User: A tyrosine lies beside a run of three glycines on this target, the YHS domain-containing protein from Acinetobacter. How does a nanobody fit there?

Target: MKKILLILTCISISHFANAKTQNYILANGGGVDDNGLLLKNTQGKTIYAYCNQKCGPWFDHDEETGGQILKKQYIEKKVQADIQFEKNADRVAGPSADESFYFIKQIKFIE

Starting nanobody: QVQLQESGGGLVQAGGSLRLSCTASGRTFFLLTMGWFRQAPGKDREFVAAIGLNGVSTDNAGSVKGRFTISRDNAKNTVYLQMNSLKPEDTAVYYCAATNRGLSRLREDYGYWGQGTQVTVSS

Modelled complex:
Amino acid sequence: MKKILLILTCISISHFANAKTQNYILANGGGVDDNGLLLKNTQGKTIYAYCNQKCGPWFDHDEETGGQILKKQYIEKKVQADIQFEKNADRVAGPSADESFYFIKQIKFIE
Amino acid sequence: QVQLQESGGGLVQAGGSLRLSCTASGRTFFLLTMGWFRQAPGKDREFVAAIGLNGVSTDNAGSVKGRFTISRDNAKNTVYLQMNSLKPEDTAVYYCAATNRGLSRLREDYGYWGQGTQVTVSS
């Protein structure tokens, strides 16, 4: 009599990695009409990316400029973010719809 | 208080290049629109170029378009004016300026000013 041993292979459901996300250091952030983040990549270069409604309550009012500035507790924190260079399409007030900027598509703190 | 300090002015021959720098104090620099103005002897201070806080939105006066490039490095609290193909008519005192408004060519919209740096272009 052949005993058939059924090996149940546990298939772990891997969370989908967002292939467009990259690691950044959050160097600063804020704005006057529209907020953004100053993100430093692994090569030490900084870019300014508009929050695009993806940022949390990370900003304080700045009396000197009348705008908002990133709270000090978030400076130098590590984030993963998907940043895309896209046409404004009237998301940011002032610039034309046809100008392109960096926009945050997804962001989360990593430790 | 934002304080602005220009550097990089000097004497250059026509056709030459020069890069001006303006360093700002404080951590609110990246919130500001930065601009360059210039004043030749006997003339009013005129707009040269401006750059928004996003580092991408720029505006250049027609007389310098294609020759001058404004840029900023928010990590160094510095704005630059790269001036190429210089002409004698570019001779002026160059002023760094800042505003908490959007891009503007109007000097009255700028609330913060440097002391200026002399640029002299010889023929």

Model: Its CDR1 covers target G29 to G31, CDR2 meets that tyrosine, Y48, and CDR3 reaches the target loop holding E64 and T65. Numbering is sequential along each chain, with no antibody scheme. All structures and binding effects here are computed, so they are plausible estimates rather than measurements.

User: Take L to F at position 31 and Y to K at position 112. Nanobody L31 rests on target G30, G31, D62, T65 and I69, while Y112 grazes target E64.

Model: Predicted affinity is lower, so the starting design remains the parent. No reliable pose emerges, leaving the cause open.

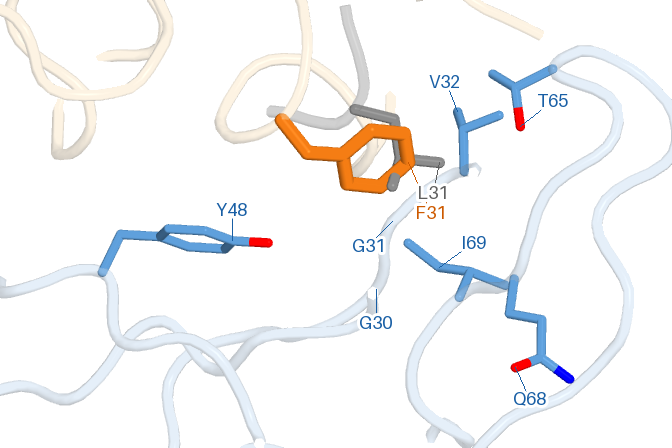
L to F at position 31 near target G30, G31 and I69, with the old side chain gray, the new one orange and target residues blue. Throughout, dashed lines are the polar contacts of just the one model drawn; the text follows the consensus of the predictions, so the two can differ.

User: What about F to L at position 30 and N to R at position 100? F30 covers target N28 to G30, Y48 and I69; N100 hydrogen-bonds to the target's T65 backbone.

Model: Predicted affinity is higher, making this the parent. L30 keeps target N28, G29 and Y48, while R100 bonds to the E64 backbone. Nanobody R27 gains a backbone hydrogen bond with target N28. The smaller leucine may let CDR1 settle, though either change could be responsible.

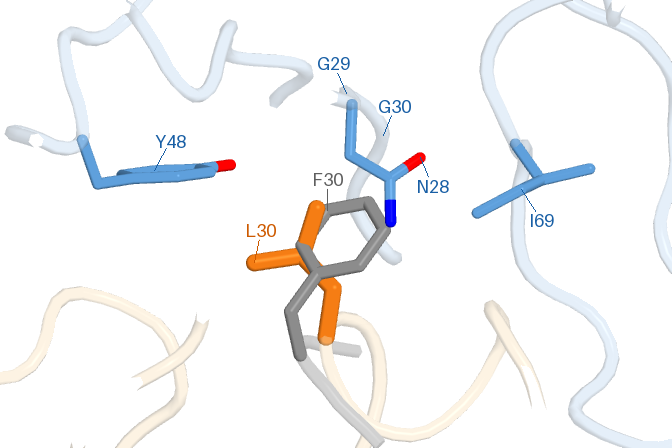
F to L at position 30, by target N28, G29 and Y48.

User: And N to D at position 54 with S to T at position 57? N54 touches target Y48 and F101 and hydrogen-bonds to Y50; S57 skims E99 and F101.

Model: This design has much lower predicted affinity and no dependable pose. A negative charge may be costly among those aromatic rings.

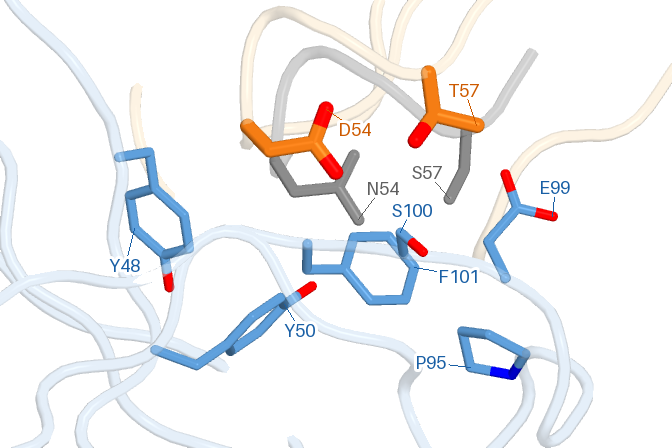
N to D at position 54 and S to T at position 57, near target Y50, E99 and F101.

User: Consider T to N at position 28 and L to I at position 53. T28 brushes target D62, E64 and T65; L53 leans on target Y48.

Model: Predicted affinity is much higher, and both changes enter the parent. Nanobody N28 hydrogen-bonds to target D62 and E64, while I53 stays on Y48. An amide donating to acidic side chains plausibly explains the gain, but neither change appears alone.

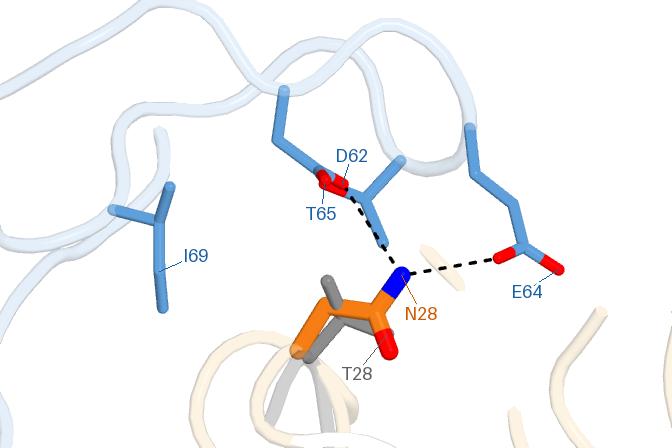
T to N at position 28, beside target D62, E64 and T65.

User: How about R to Y at position 27 and L to F at position 32? R27 bonds to target N28 and the L70 backbone and touches I69 and I75; L32 meets target T65.

Model: Predicted affinity is about the same, so the parent stays. Y27 keeps the backbone bond to target N28 and lies against I69 and K72, while F32 adds E64. Aromatic packing may offset the lost hydrogen bonds.

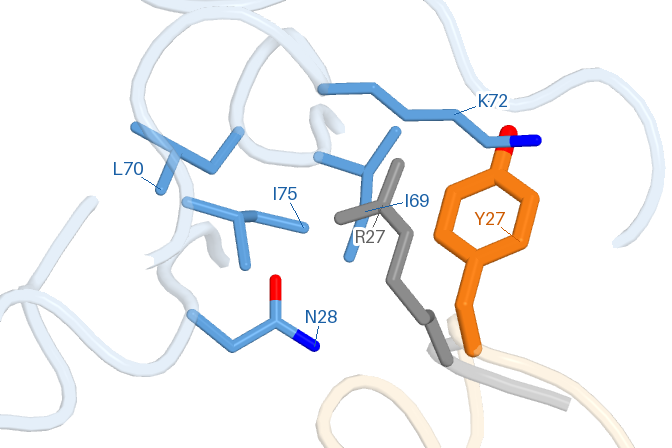
R to Y at position 27, near target N28, I69 and K72.

User: What of N to Y at position 54 and Y to R at position 112? N54 bonds to target Y50, and Y112 now bonds to target E64.

Model: The pair gives much lower predicted affinity. R112 forms a salt bridge with target E64, and Y54 bonds to the D34 backbone but loses the Y50 bond. Nanobody L30 and I53 both leave target Y48, suggesting that the larger ring displaces its neighbors.

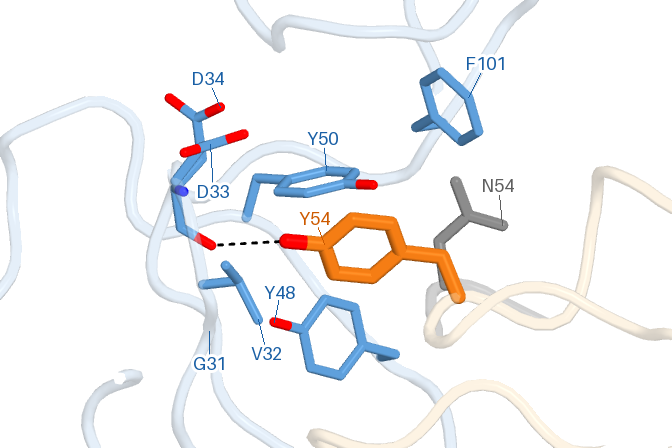
N to Y at position 54, near target D34, Y48 and Y50.

User: Suppose L to F at position 31 comes with N to K at position 54. L31 nestles between the target's glycines and G67 to I69; N54 sits among the target's aromatics.

Model: Predicted affinity is far lower, and the pose is uncertain. Either larger side chain might overfill its site.

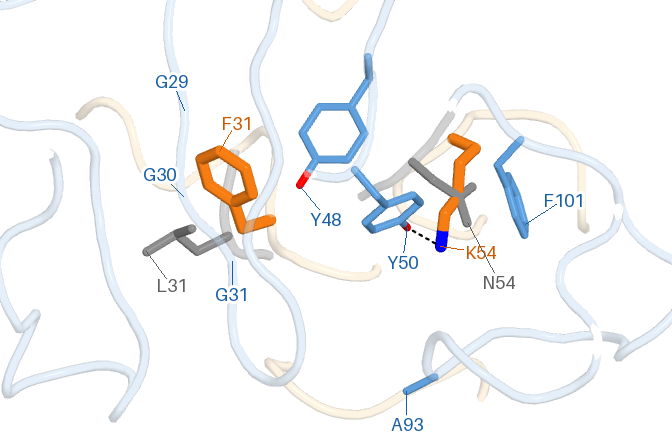
L to F at position 31 and N to K at position 54, near target G30, Y48 and Y50.

User: And I to W at position 53 with R to H at position 100? I53 contacts target Y48; R100 holds the target's E64 backbone and touches T65.

Model: Here predicted affinity is much lower, without a trustworthy pose. Tryptophan may be too bulky, or histidine too short.

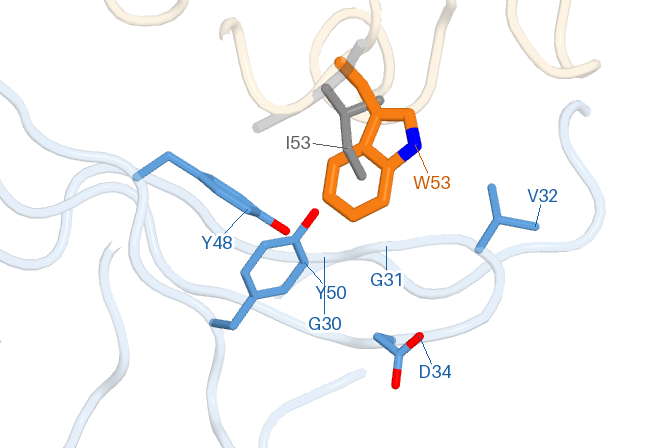
I to W at position 53, near target G31, Y48 and Y50.

User: Take L to F at position 30 with S to T at position 57. L30 touches target N28, G29 and Y48; S57 grazes target E99 and F101.

Model: Predicted affinity is lower. F30 adds target L38 and T57 skims S100, but the nanobody shifts. Its R27 trades hydrogen bonds to target N28 and L70 for a salt bridge with D62. The ring may push CDR1 out of place.

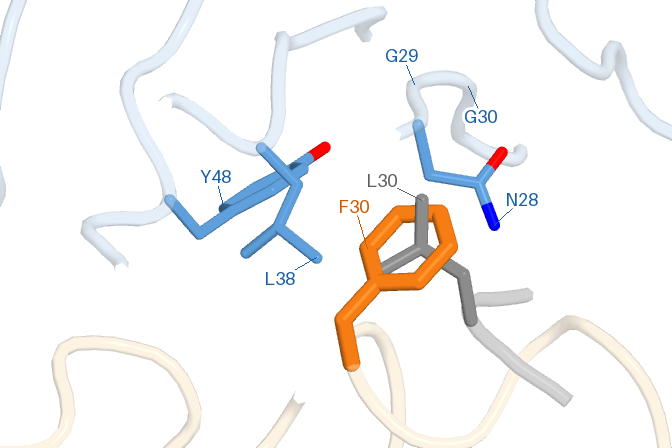
L to F at position 30, near target N28, L38 and Y48.

User: What if L to F at position 30 accompanies N to R at position 54? Both old residues touch target Y48, and N54 bonds to Y50.

Model: The result is much lower predicted affinity. F30 adds target G30 and L38; R54 keeps the Y50 bond but leaves F101. Nanobody L31 loses target G67 and Q68, so the added bulk probably unsettles the fit.

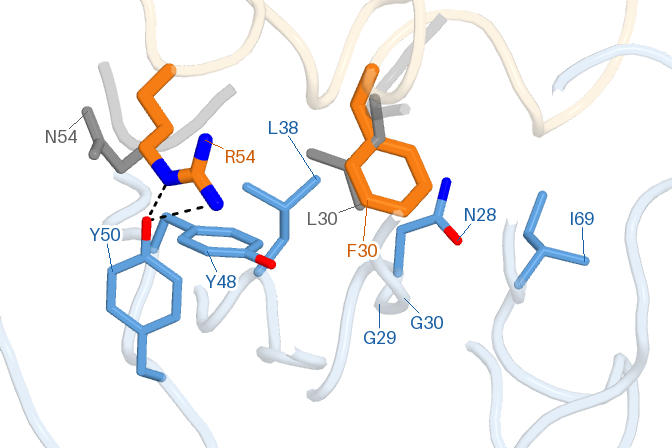
L to F at position 30 and N to R at position 54, around target L38, Y48 and Y50.

User: How about L to N at position 30 and R to L at position 100? L30 lies against target Y48; R100 bonds to the target's E64 backbone.

Model: Predicted affinity is far lower, and the placement is unreliable. Losing a nonpolar contact or a hydrogen-bond donor could each matter.

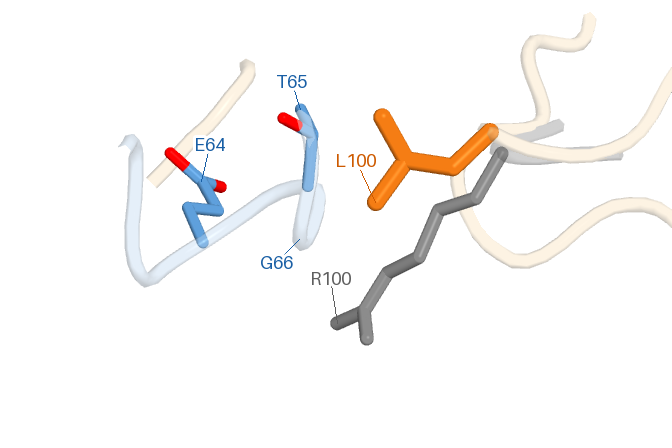
R to L at position 100, overlaid on the parent's pose near target E64 and T65.

User: And R to Q at position 100 with Y to L at position 112? Both old residues hydrogen-bond to target E64.

Model: Much lower affinity is predicted. Q100 retains only target T65, and L112 has no lasting contact. Losing their hold on E64 is the likely cost.

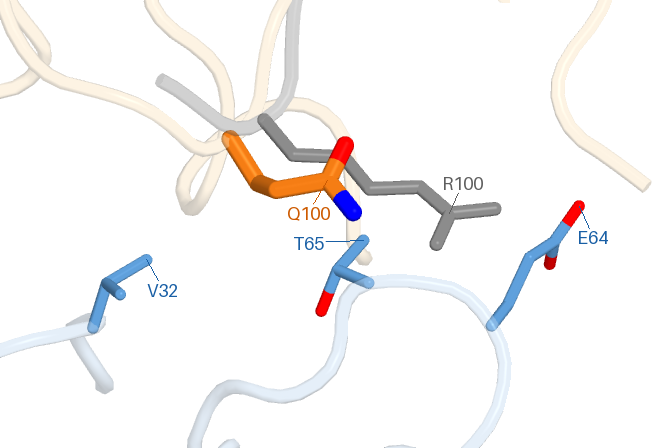
R to Q at position 100, by target E64 and T65.

User: Consider S to R at position 57 and R to H at position 100. S57 brushes target E99 and F101; R100 spans target E64 and T65.

Model: Predicted affinity is much lower. R57 forms a salt bridge with target E99, but H100 touches only T65, and nanobody Y112 loses its E64 bond. The new charge pair apparently cannot compensate.

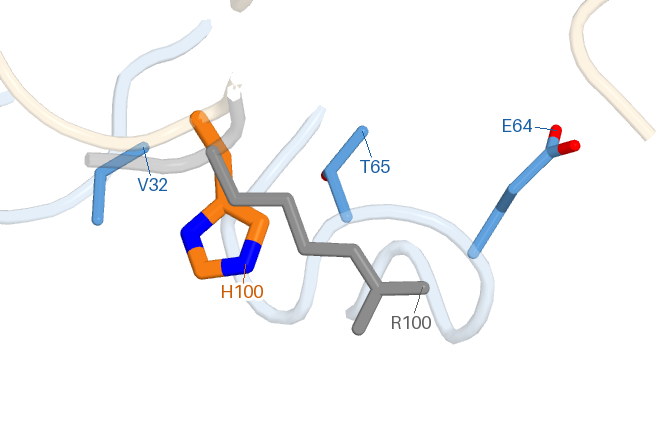
R to H at position 100, by target E64 and T65.

User: What about L to I at position 30 and L to F at position 31? Together the leucines cover target N28 to G31.

Model: This design's predicted affinity is far lower, with no credible pose. Glycines expose a flat backbone surface, which may fit leucine's shape better than these replacements.

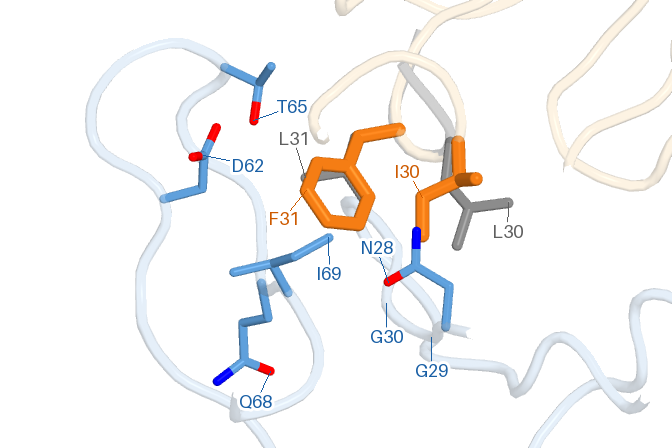
L to I at position 30 and L to F at position 31, overlaid on the parent's pose near target G29, G30 and I69.

User: Take L to F at position 30 with Y to T at position 112. L30 meets target N28, G29 and Y48; Y112 bonds to target E64.

Model: Predicted affinity is much lower. F30 reaches target L38, the pose shifts, and nanobody R27 again loses hydrogen bonds to target N28 and L70. T112 makes no stable contact, probably being too short.

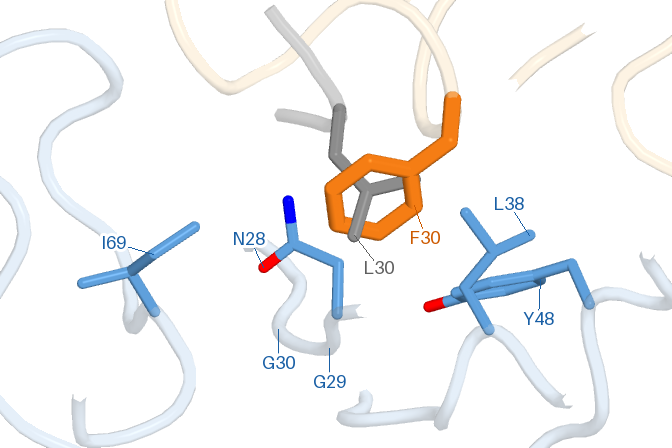
L to F at position 30, near target G29, L38 and Y48.

User: And L to Y at position 31 with N to W at position 54? L31 fits between target G30, T65 and I69; N54 bonds to target Y50.

Model: The pair has far lower predicted affinity and no convincing pose. Crowding is plausible at either position.

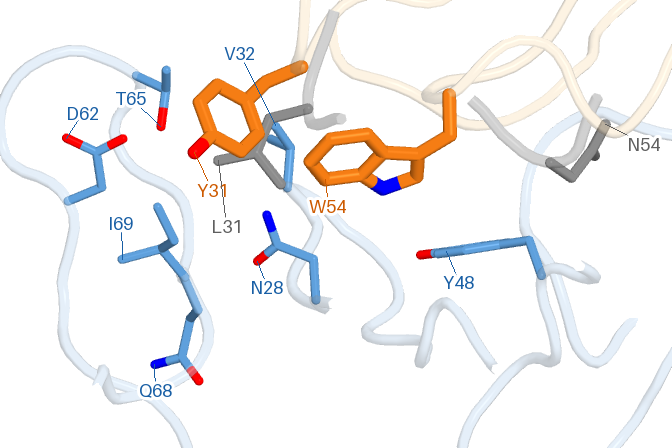
L to Y at position 31 and N to W at position 54, near target Y48, T65 and I69.

User: Which design comes out best, and what does this target want?

Model: The best combines T to N at position 28, F to L at position 30, L to I at position 53 and N to R at position 100. Its predicted affinity is much higher than the start's, with a confidently modelled interface.

Final nanobody: QVQLQESGGGLVQAGGSLRLSCTASGRNFLLLTMGWFRQAPGKDREFVAAIGINGVSTDNAGSVKGRFTISRDNAKNTVYLQMNSLKPEDTAVYYCAATRRGLSRLREDYGYWGQGTQVTVSS

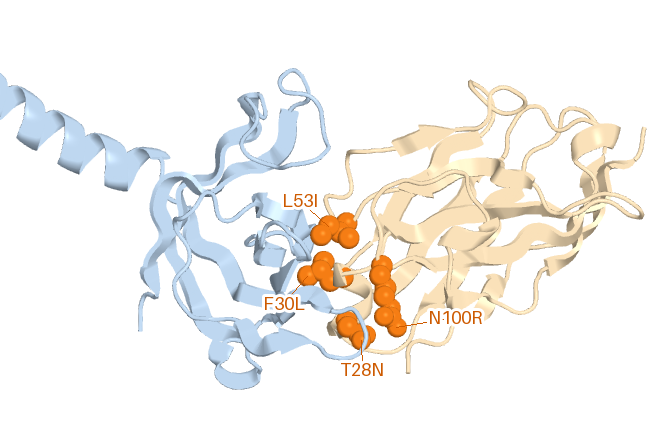
The final complex, with the target pale blue, the nanobody pale orange and its changed side chains as orange spheres.

Model: The predictions favor nanobody leucines at positions 30 and 31 over the target's glycine strand, an aliphatic residue at 53 against target Y48, and a compact, neutral N54 bonding to target Y50. They also favor hydrogen-bond donors around target D62 and E64, supplied by nanobody N28, R100 and Y112. Positions 27 and 32 appear to tolerate aromatic rings.

They disfavor rings at positions 30 and 31, bulk at 53, bulk or charge at 54, and giving up bonds to target E64, even when a new salt bridge forms. Because the changes come in pairs, each single-position preference remains an inference.